# Fitting a minibinder to a CBS domain protein from Nakamurella

A lone tyrosine is the only aromatic residue at this site on a CBS domain containing protein from Nakamurella. The rest of the site is a patch of helices, largely aliphatic with a few charges, and an adjoining loop. Every structure and outcome here is a computer prediction, and none has been tested in the lab.

The target sequence, which may be one domain of the protein: MTSPRTAQPTDPVTRIMTTSVATIDAGASWAQALAELVGNQIGAVVLIDDNERIGLVSERDLIYALAQGEVDLQTRQVEEIATFDLIWAPADTSIAQAGSMMVDAEIRHLPVGDGHEVLGMISARDVLEVLVAAQRASLAGAR

The starting minibinder, 67 residues long: SYERIRRKLEELAERQRAVPPGEPLSDDYRRSVKAIALETLQVAAPGDRPELMRRVNAAAAEWVRRN

Predicted starting complex, target first:
Amino acid sequence: MTSPRTAQPTDPVTRIMTTSVATIDAGASWAQALAELVGNQIGAVVLIDDNERIGLVSERDLIYALAQGEVDLQTRQVEEIATFDLIWAPADTSIAQAGSMMVDAEIRHLPVGDGHEVLGMISARDVLEVLVAAQRASLAGAR
Amino acid sequence: SYERIRRKLEELAERQRAVPPGEPLSDDYRRSVKAIALETLQVAAPGDRPELMRRVNAAAAEWVRRN
């Protein structure tokens, strides 16, 4: 049974997270990461290296890399521009709390999980949409 | 092909010029840079790729500079 109600800021991140996040090898090329990011709504790709270390590369990371002038995207490895010092949201983290974590850490993507397994991913846009919807519903009710 | 990608880069440059100086370029501009980069890698002839990628890189740099 699916819940009929709209997600609320107090709901856990698991209510809205993307569970089918693309994962690629950390040794993959920038071109491979780019291909995964085109049409990717969450705007990020999970990396796993040979030691099972979990990293993240976002669309913004790639645009900054392109801005540096690299033209040979097929030989450069995505781990060169990725982040492996990740902040994780436990599964019971509220959507609002996840938003606070993103603001405090100045990040736009937050993996959900325990530091070893990625259960899903939540973006700043995901949080914003929930907060805006909740505000609109409150204002409509106050009328 | 080269002409299609070149035209997309020209359109992107026009969009950049339409935004007042000092104002940020849109997320849509950024998404276009990404899409054009991928198209260049997938369909441009190898000989054309470096020139087109340099134009992609310049567009990316402009987005970064203004954002």
């Amino acid at each position: 049974m699916t819940s009929p109600r709209t997600a609320q800021p107090t709901d856990p991140v698991t209510r809205i997270m993307t569970t089918s996040v693309a994962t690629i090898d950390a040794g993959a090329s920038w071109a491979q990461a780019l291909a995964e990011l085109v049409g990717n709504q969450i705007g990020a790709v999970v990396l796993i290296d040979d030691n099972e270390r979990i990293g993240l590369v976002s669309e913004r990371d790639l645009i900054y890399a392109l801005a540096q002038g690299e033209v040979d995207l097929q030989t450069r490895q995505v781990e060169e521009i990725a982040t492996f010092d990740l902040i994780w949201a436990p599964a019971d983290t509220s959507i609002a709390q996840a938003g606070s974590m993103m603001v405090d850490a100045e990040i736009r993507h937050l993996p959900v999980g325990d530091g070893h397994e990625v259960l899903g991913m939540i973006s700043a846009r995901d949080v914003l949409e929930v907060l805006v919807a909740a505000q609109r519903a409150s204002l409509a009710g106050a009328r | 092909s080269y002409e299609r990608i070149r035209r997309k880069l020209e359109e992107l440059a026009e969009r950049q010029r339409a935004v007042p100086p000092g104002e940020p370029l849109s997320d849509d501009y950024r998404r276009s840079v990404k899409a054009i980069a991928l198209e260049t890698l997938q369909v441009a002839a190898p000989g054309d790729r470096p020139e087109l990628m340099r134009r992609v890189n310049a567009a990316a740099a402009e987005w970064v500079r203004r954002n």

The binder meets the site with its second and third helices. Helix 2 runs from the target's E59 and I63, past L34 and V38, to A31 and L73. Helix 3 lies against the target's V71, G69, L66, A67 and that tyrosine, Y64. All mutations are in the binder, and each mutant is compared with the parent sequence, meaning the best design so far.

## 1. What does N57→A do in helix 3?

N57→A is expected to give a weaker binder. The asparagine rests against the target's L66 and G69 and hydrogen bonds to the backbone of E70. Alanine cannot make that bond and only grazes L66, A67 and G69, so it probably leaves the start of the target's loop poorly held.

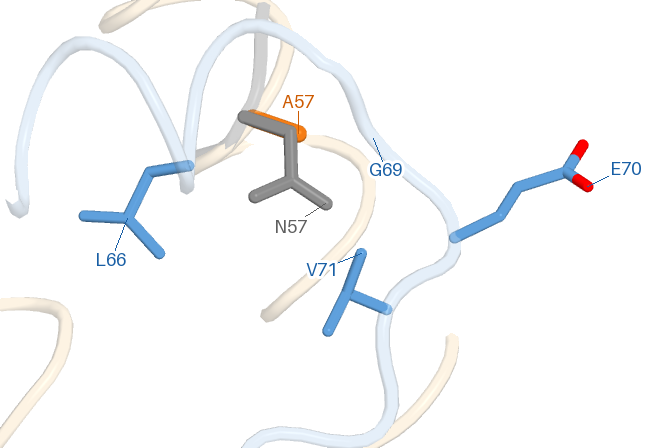
N57→A beside the target's L66, G69, E70 and V71, with the old side chain in gray, the new one in orange and target residues in blue. Throughout, dashed lines are the polar contacts of just the one model drawn; the discussion ignores those that don't recur across predictions.

## 2. How does N57→I compare?

N57→I is predicted to be very harmful, and the mutant has no reliable bound structure. Isoleucine is close to asparagine in size, but it branches near the backbone and has no polar group. It may crowd the target's loop while offering nothing in place of the bond to E70.

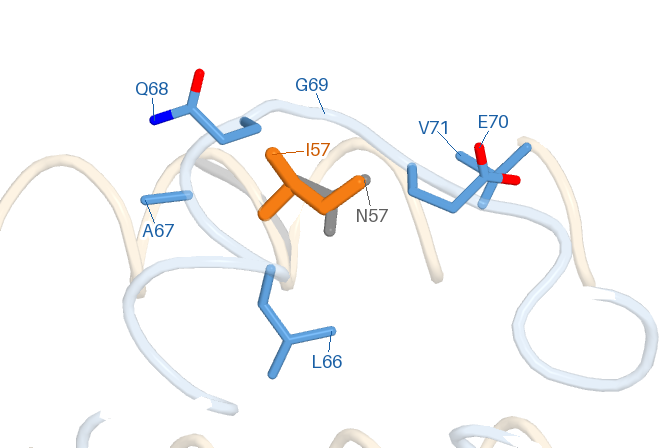
N57→I overlaid on the parent's pose, with the target's L66 through V71.

## 3. What comes of L41→W in helix 2?

L41→W is expected to make a stronger binder. Leucine touches the target's A31 and L73. Tryptophan keeps both and extends to D72 and Q74, so its broad ring appears to cover loop surface that leucine cannot reach. This mutant becomes the parent sequence, and its N57 hydrogen bonds to the backbone of the target's G69 as well as E70.

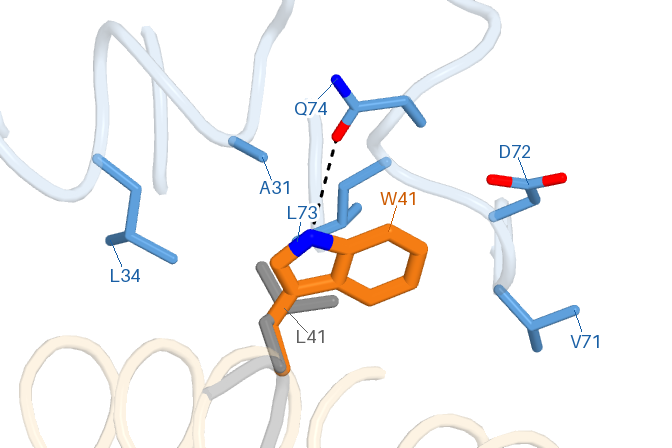
L41→W with the target's A31, L34 and V71 through Q74.

## 4. What is the effect of P50→L?

The prediction for P50→L is a weaker binder. Proline, early in helix 3, only brushes the target's V71, whereas leucine settles against it. Elsewhere, the binder's K34 loses touch with the target's L37 and V38, including a hydrogen bond to the L37 backbone. Removing a rigid proline might shift the helices, though the contacts do not establish the cause.

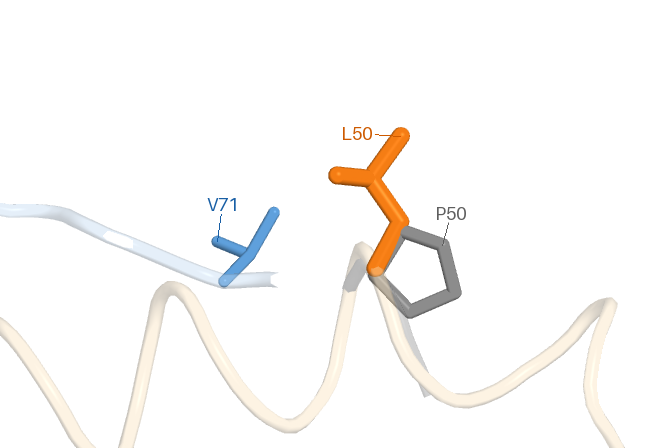
P50→L next to the target's V71.

## 5. Does A37→S make a difference?

A37→S is predicted to be harmful. Both side chains lie against the target's L34 from helix 2, so the contacts alone do not explain it. Possibly the hydroxyl is unwelcome beside a leucine, or serine supports the helix less well than alanine.

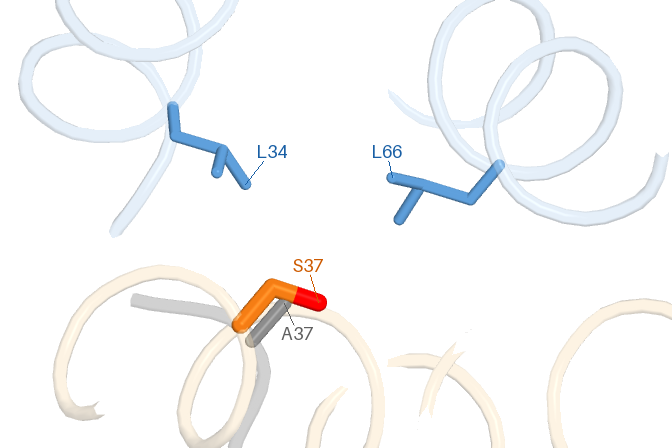
A37→S with the target's L34 and L66.

## 6. What about A60→S?

With A60→S, a much weaker binder is expected, and its position on the target becomes uncertain. The alanine in helix 3 nestles against the target's L66 and A67. A hydroxyl in so snug and nonpolar a spot would probably give up its water without finding a new partner.

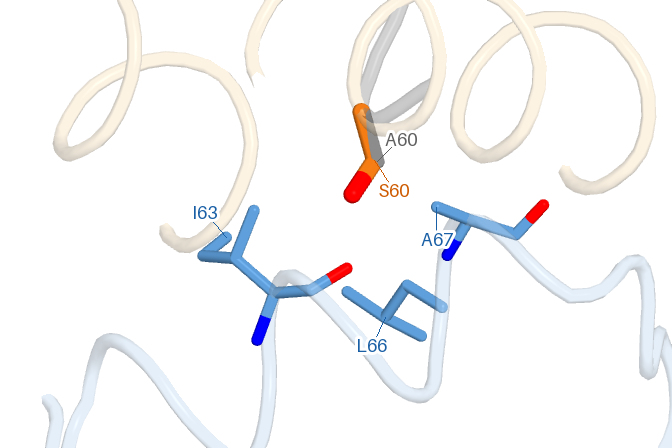
A60→S overlaid on the parent's pose, with the target's I63, L66 and A67.

## 7. How does A61→M fare?

A61→M should be a weaker binder, according to the prediction. Alanine touches the target's A67, and the longer methionine reaches no additional partner. The extra length seems to buy nothing, although the contacts do not show why it hurts.

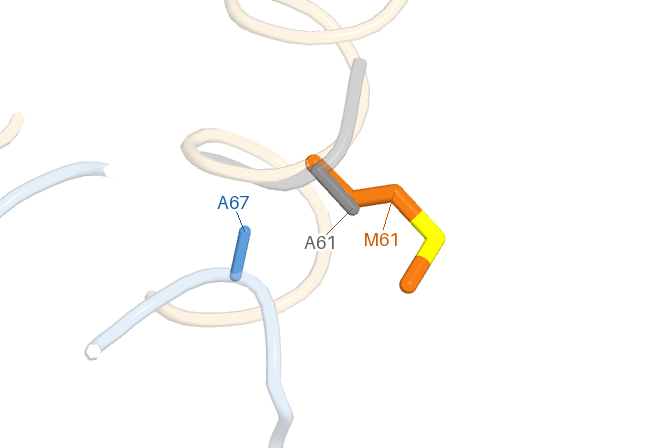
A61→M beside the target's A67.

## 8. What does N57→I do with W41 in place?

On this parent sequence, N57→I is again predicted to be very harmful. Isoleucine cannot reproduce asparagine's hydrogen bonds to the target's G69 and E70 backbone, and no dependable pose emerges. The tryptophan's wider hold on the loop does not appear to compensate.

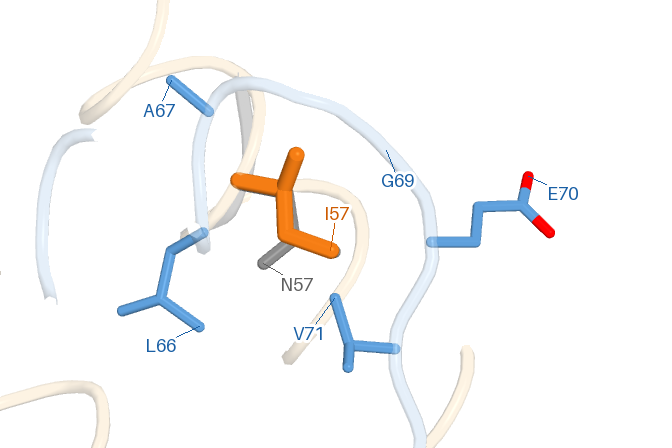
N57→I with the target's L66, A67, G69, E70 and V71.

## 9. How does the site respond to N57→F?

N57→F is expected to be a far weaker binder, with no trustworthy placement on the target. Phenylalanine swaps the amide for a large, rigid ring. It cannot bond to the target's G69 or E70 backbone and is probably too bulky for the space beside L66.

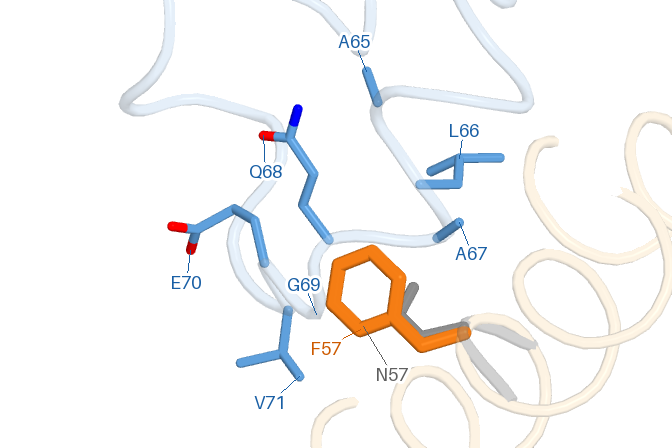
N57→F overlaid on the parent's pose, with the target's A65 through V71.

## 10. What happens with R30→M?

R30→M is predicted to be helpful. The arginine in helix 2 forms a salt bridge with the target's E59 and touches I63, but it also sits near the positive R60. Methionine lies against E59 and I63 without a charge, so relief from repulsion may outweigh the lost bridge. The binder's K34 also moves onto the target's I63 and away from L37 and V38. The parent sequence now carries M30 and W41.

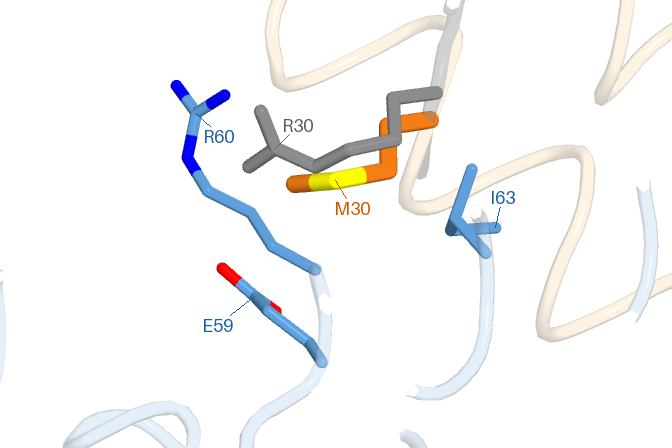
R30→M with the target's E59, R60 and I63.

## 11. Where does N57→K lead?

N57→K leads to a much weaker predicted binder, whose pose is unreliable. Lysine can donate hydrogen bonds, but its charged tip sits at the end of a long, flexible chain. It likely overshoots the backbone of the target's G69 and E70, which asparagine meets at close range.

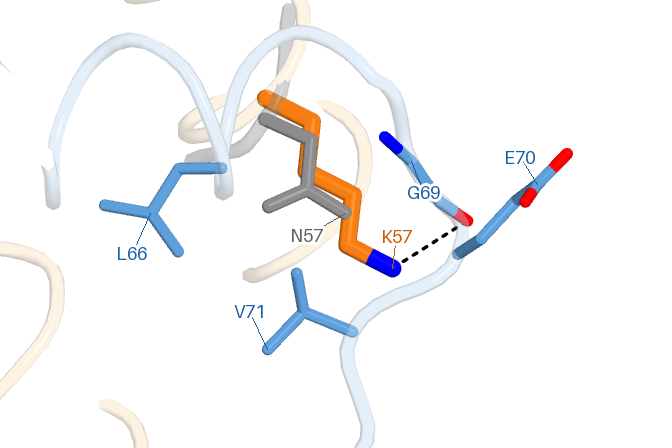
N57→K with the target's L66, G69, E70 and V71.

## 12. And N57→R?

N57→R is also predicted to be very harmful. Arginine lies against the target's A67 and G69, but the backbone hydrogen bonds and the L66 contact are gone. The binder's A37 also parts from the target's L34. As with lysine, a long donor seems unable to stand in for a short one.

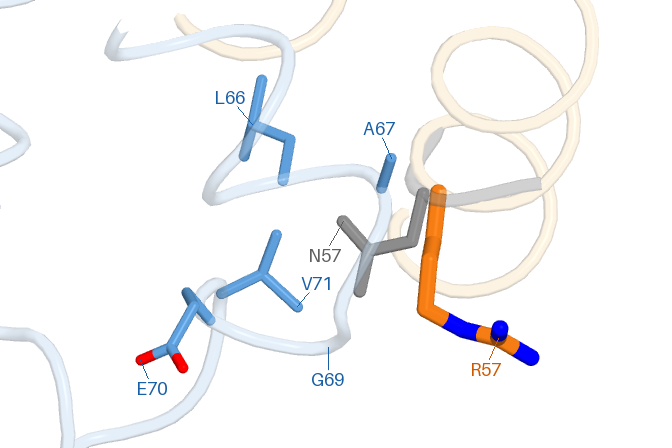
N57→R with the target's L66, A67, G69, E70 and V71.

## 13. What does L38→R do in helix 2?

A far weaker binder is expected from L38→R, and no credible complex is found. The leucine sits on a nonpolar patch made of the target's L34, A35 and V38. Arginine would bring a charge into that patch, probably at a high cost in lost hydration.

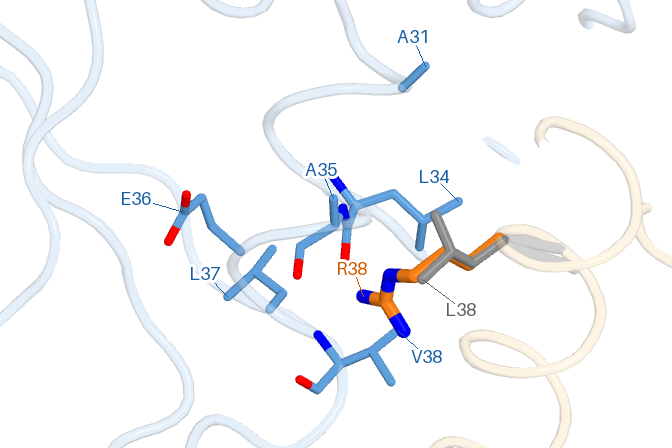
L38→R overlaid on the parent's pose, with the target's A31 and L34 through V38.

## 14. How does A35→L turn out?

A35→L is predicted to be harmful. Like alanine, leucine only skims the target's V38. The binder's M30 gains contact with the target's R60, but its K34 packs less against E59 and I63, and its A37 leaves the target's L34. The added bulk may nudge helix 2 without filling anything useful.

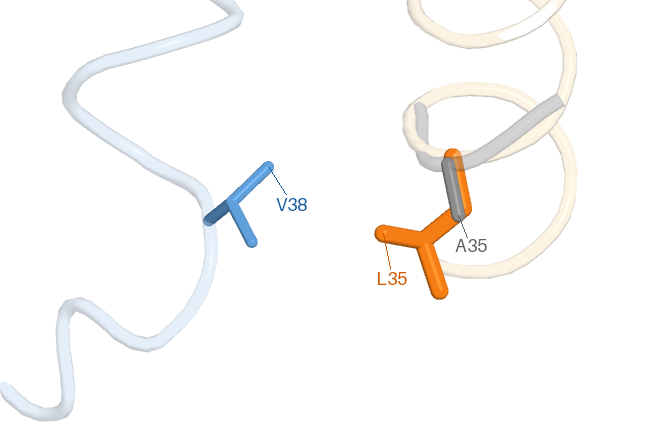
A35→L near the target's V38.

## 15. What changes with N57→Q?

N57→Q is expected to give a weaker binder. Glutamine carries the same amide one carbon farther out. It touches the target's A67 and G69 and bonds to the backbone of A67 instead of G69 and E70, leaving L66 behind. The binder's M30 picks up the target's R60, while A37 loses the target's L34 and W41 loses D72.

The predicted penalty is milder than for isoleucine, phenylalanine, lysine or arginine, as it is for alanine. Being small or keeping an amide may soften the damage, but only asparagine seems to have both the reach and the chemistry for this loop.

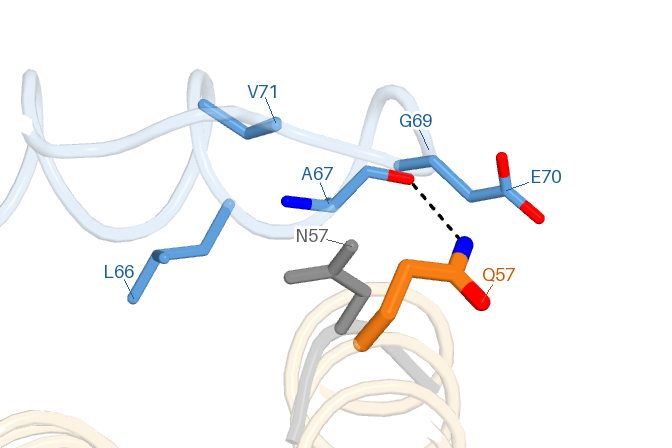
N57→Q with the target's L66, A67, G69, E70 and V71.

## 16. What follows from M53→Q?

M53→Q is predicted to be very harmful. Methionine in helix 3 leans on the target's V71 and L73. Glutamine is similar in length, yet makes only glancing contact with L66 and L73, which suggests that nonpolar character matters here. The binder's A37 and W41 also lose the target's L34 and D72, respectively.

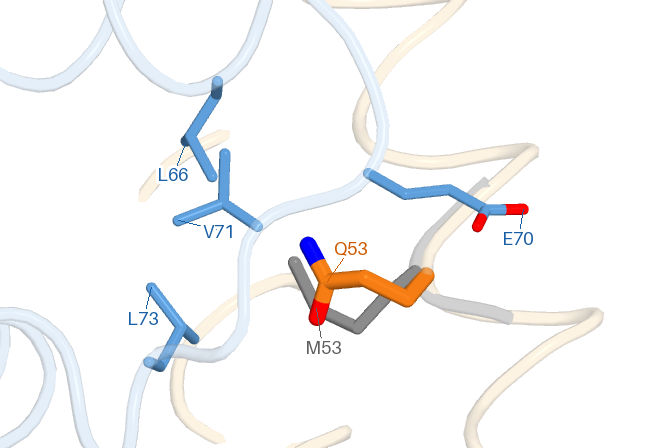
M53→Q with the target's L66, E70, V71 and L73.

## 17. How does M53→N behave?

The expectation for M53→N is a much weaker binder. The shorter amide hardly reaches the target's V71 and misses L73. One helical turn away, the binder's N57 loses the target's L66 and its bond to the E70 backbone, and A37 again leaves the target's L34. Methionine may therefore help seat its neighbor as well as cover the loop.

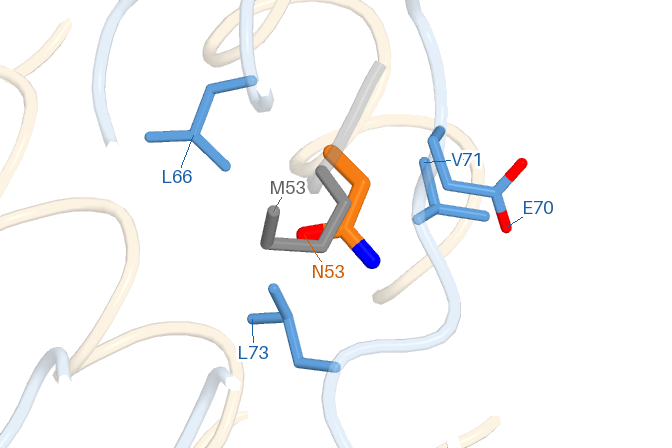
M53→N with the target's L66, E70, V71 and L73.

## 18. What is the result of K34→L?

K34→L is expected to be a stronger binder. The lysine in helix 2 touches the target's L34, E59 and I63 and forms a salt bridge with E59. Leucine gives up the bridge, keeps those neighbors and adds the target's L62, so this largely nonpolar spot seems to value packing over charge.

The binder's M30, R31 and A60 also gain contact with the target's R60, E59 and I63, respectively. Its A37 loses the target's L34, suggesting that this contact is dispensable. The mutation is kept.

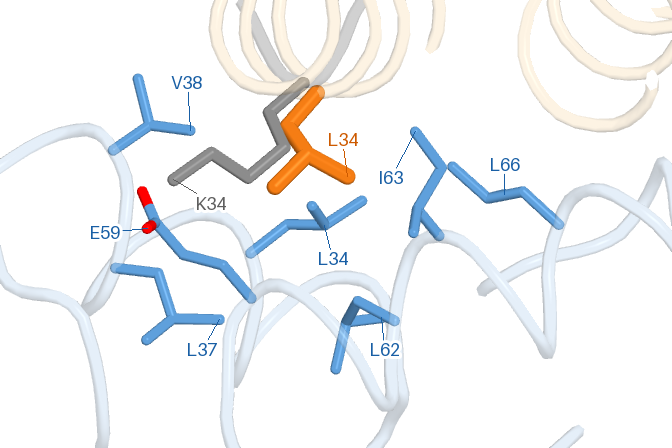
K34→L in the binder with the target's L34, L37, V38, E59, L62, I63 and L66.

## What does this target want from a binder?

The best design combines R30→M, K34→L and L41→W, all in helix 2. It is predicted to be a far stronger binder than the starting design, and its interface is modelled with confidence.

The final sequence: SYERIRRKLEELAERQRAVPPGEPLSDDYMRSVLAIALETWQVAAPGDRPELMRRVNAAAAEWVRRN

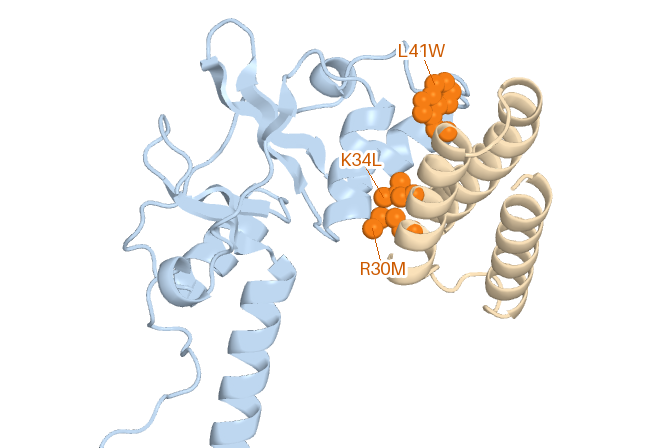
The final complex, with the target in pale blue, the binder in pale orange and the side chains that differ from the start as orange spheres.

Along helix 2, the predictions favor a run of hydrophobic side chains. They prefer methionine at 30 over the target's I63, leucine at 34 against the target's L34, L62 and I63, and leucine at 38 on the target's L34, A35 and V38. Position 41 suits a broad tryptophan, which spans the target's A31 and D72 through Q74 and, in the final design, hydrogen bonds to Q74.

Along helix 3, the predictions favor a precise fit. That means methionine at 53 on the target's V71 and L73, asparagine at 57 bonding to the G69 and E70 backbone, and alanine at 60 against I63, L66 and A67.

Other final contacts go untested by mutation. The binder's V33 and W63 flank the target's I63, and its V64 meets Y64 and A67. Its D27 and R31 form salt bridges with the target's R60 and E59, respectively, although R31 also lies near the like-charged R125.

The predictions argue against polar replacements at binder positions 37, 38, 53 and 60, against every substitute tried for N57, and against leucine at 35 or 50 and methionine at 61. On this target they favor covering the nonpolar surface closely, even at the price of a salt bridge, while keeping a short amide against the backbone of the loop.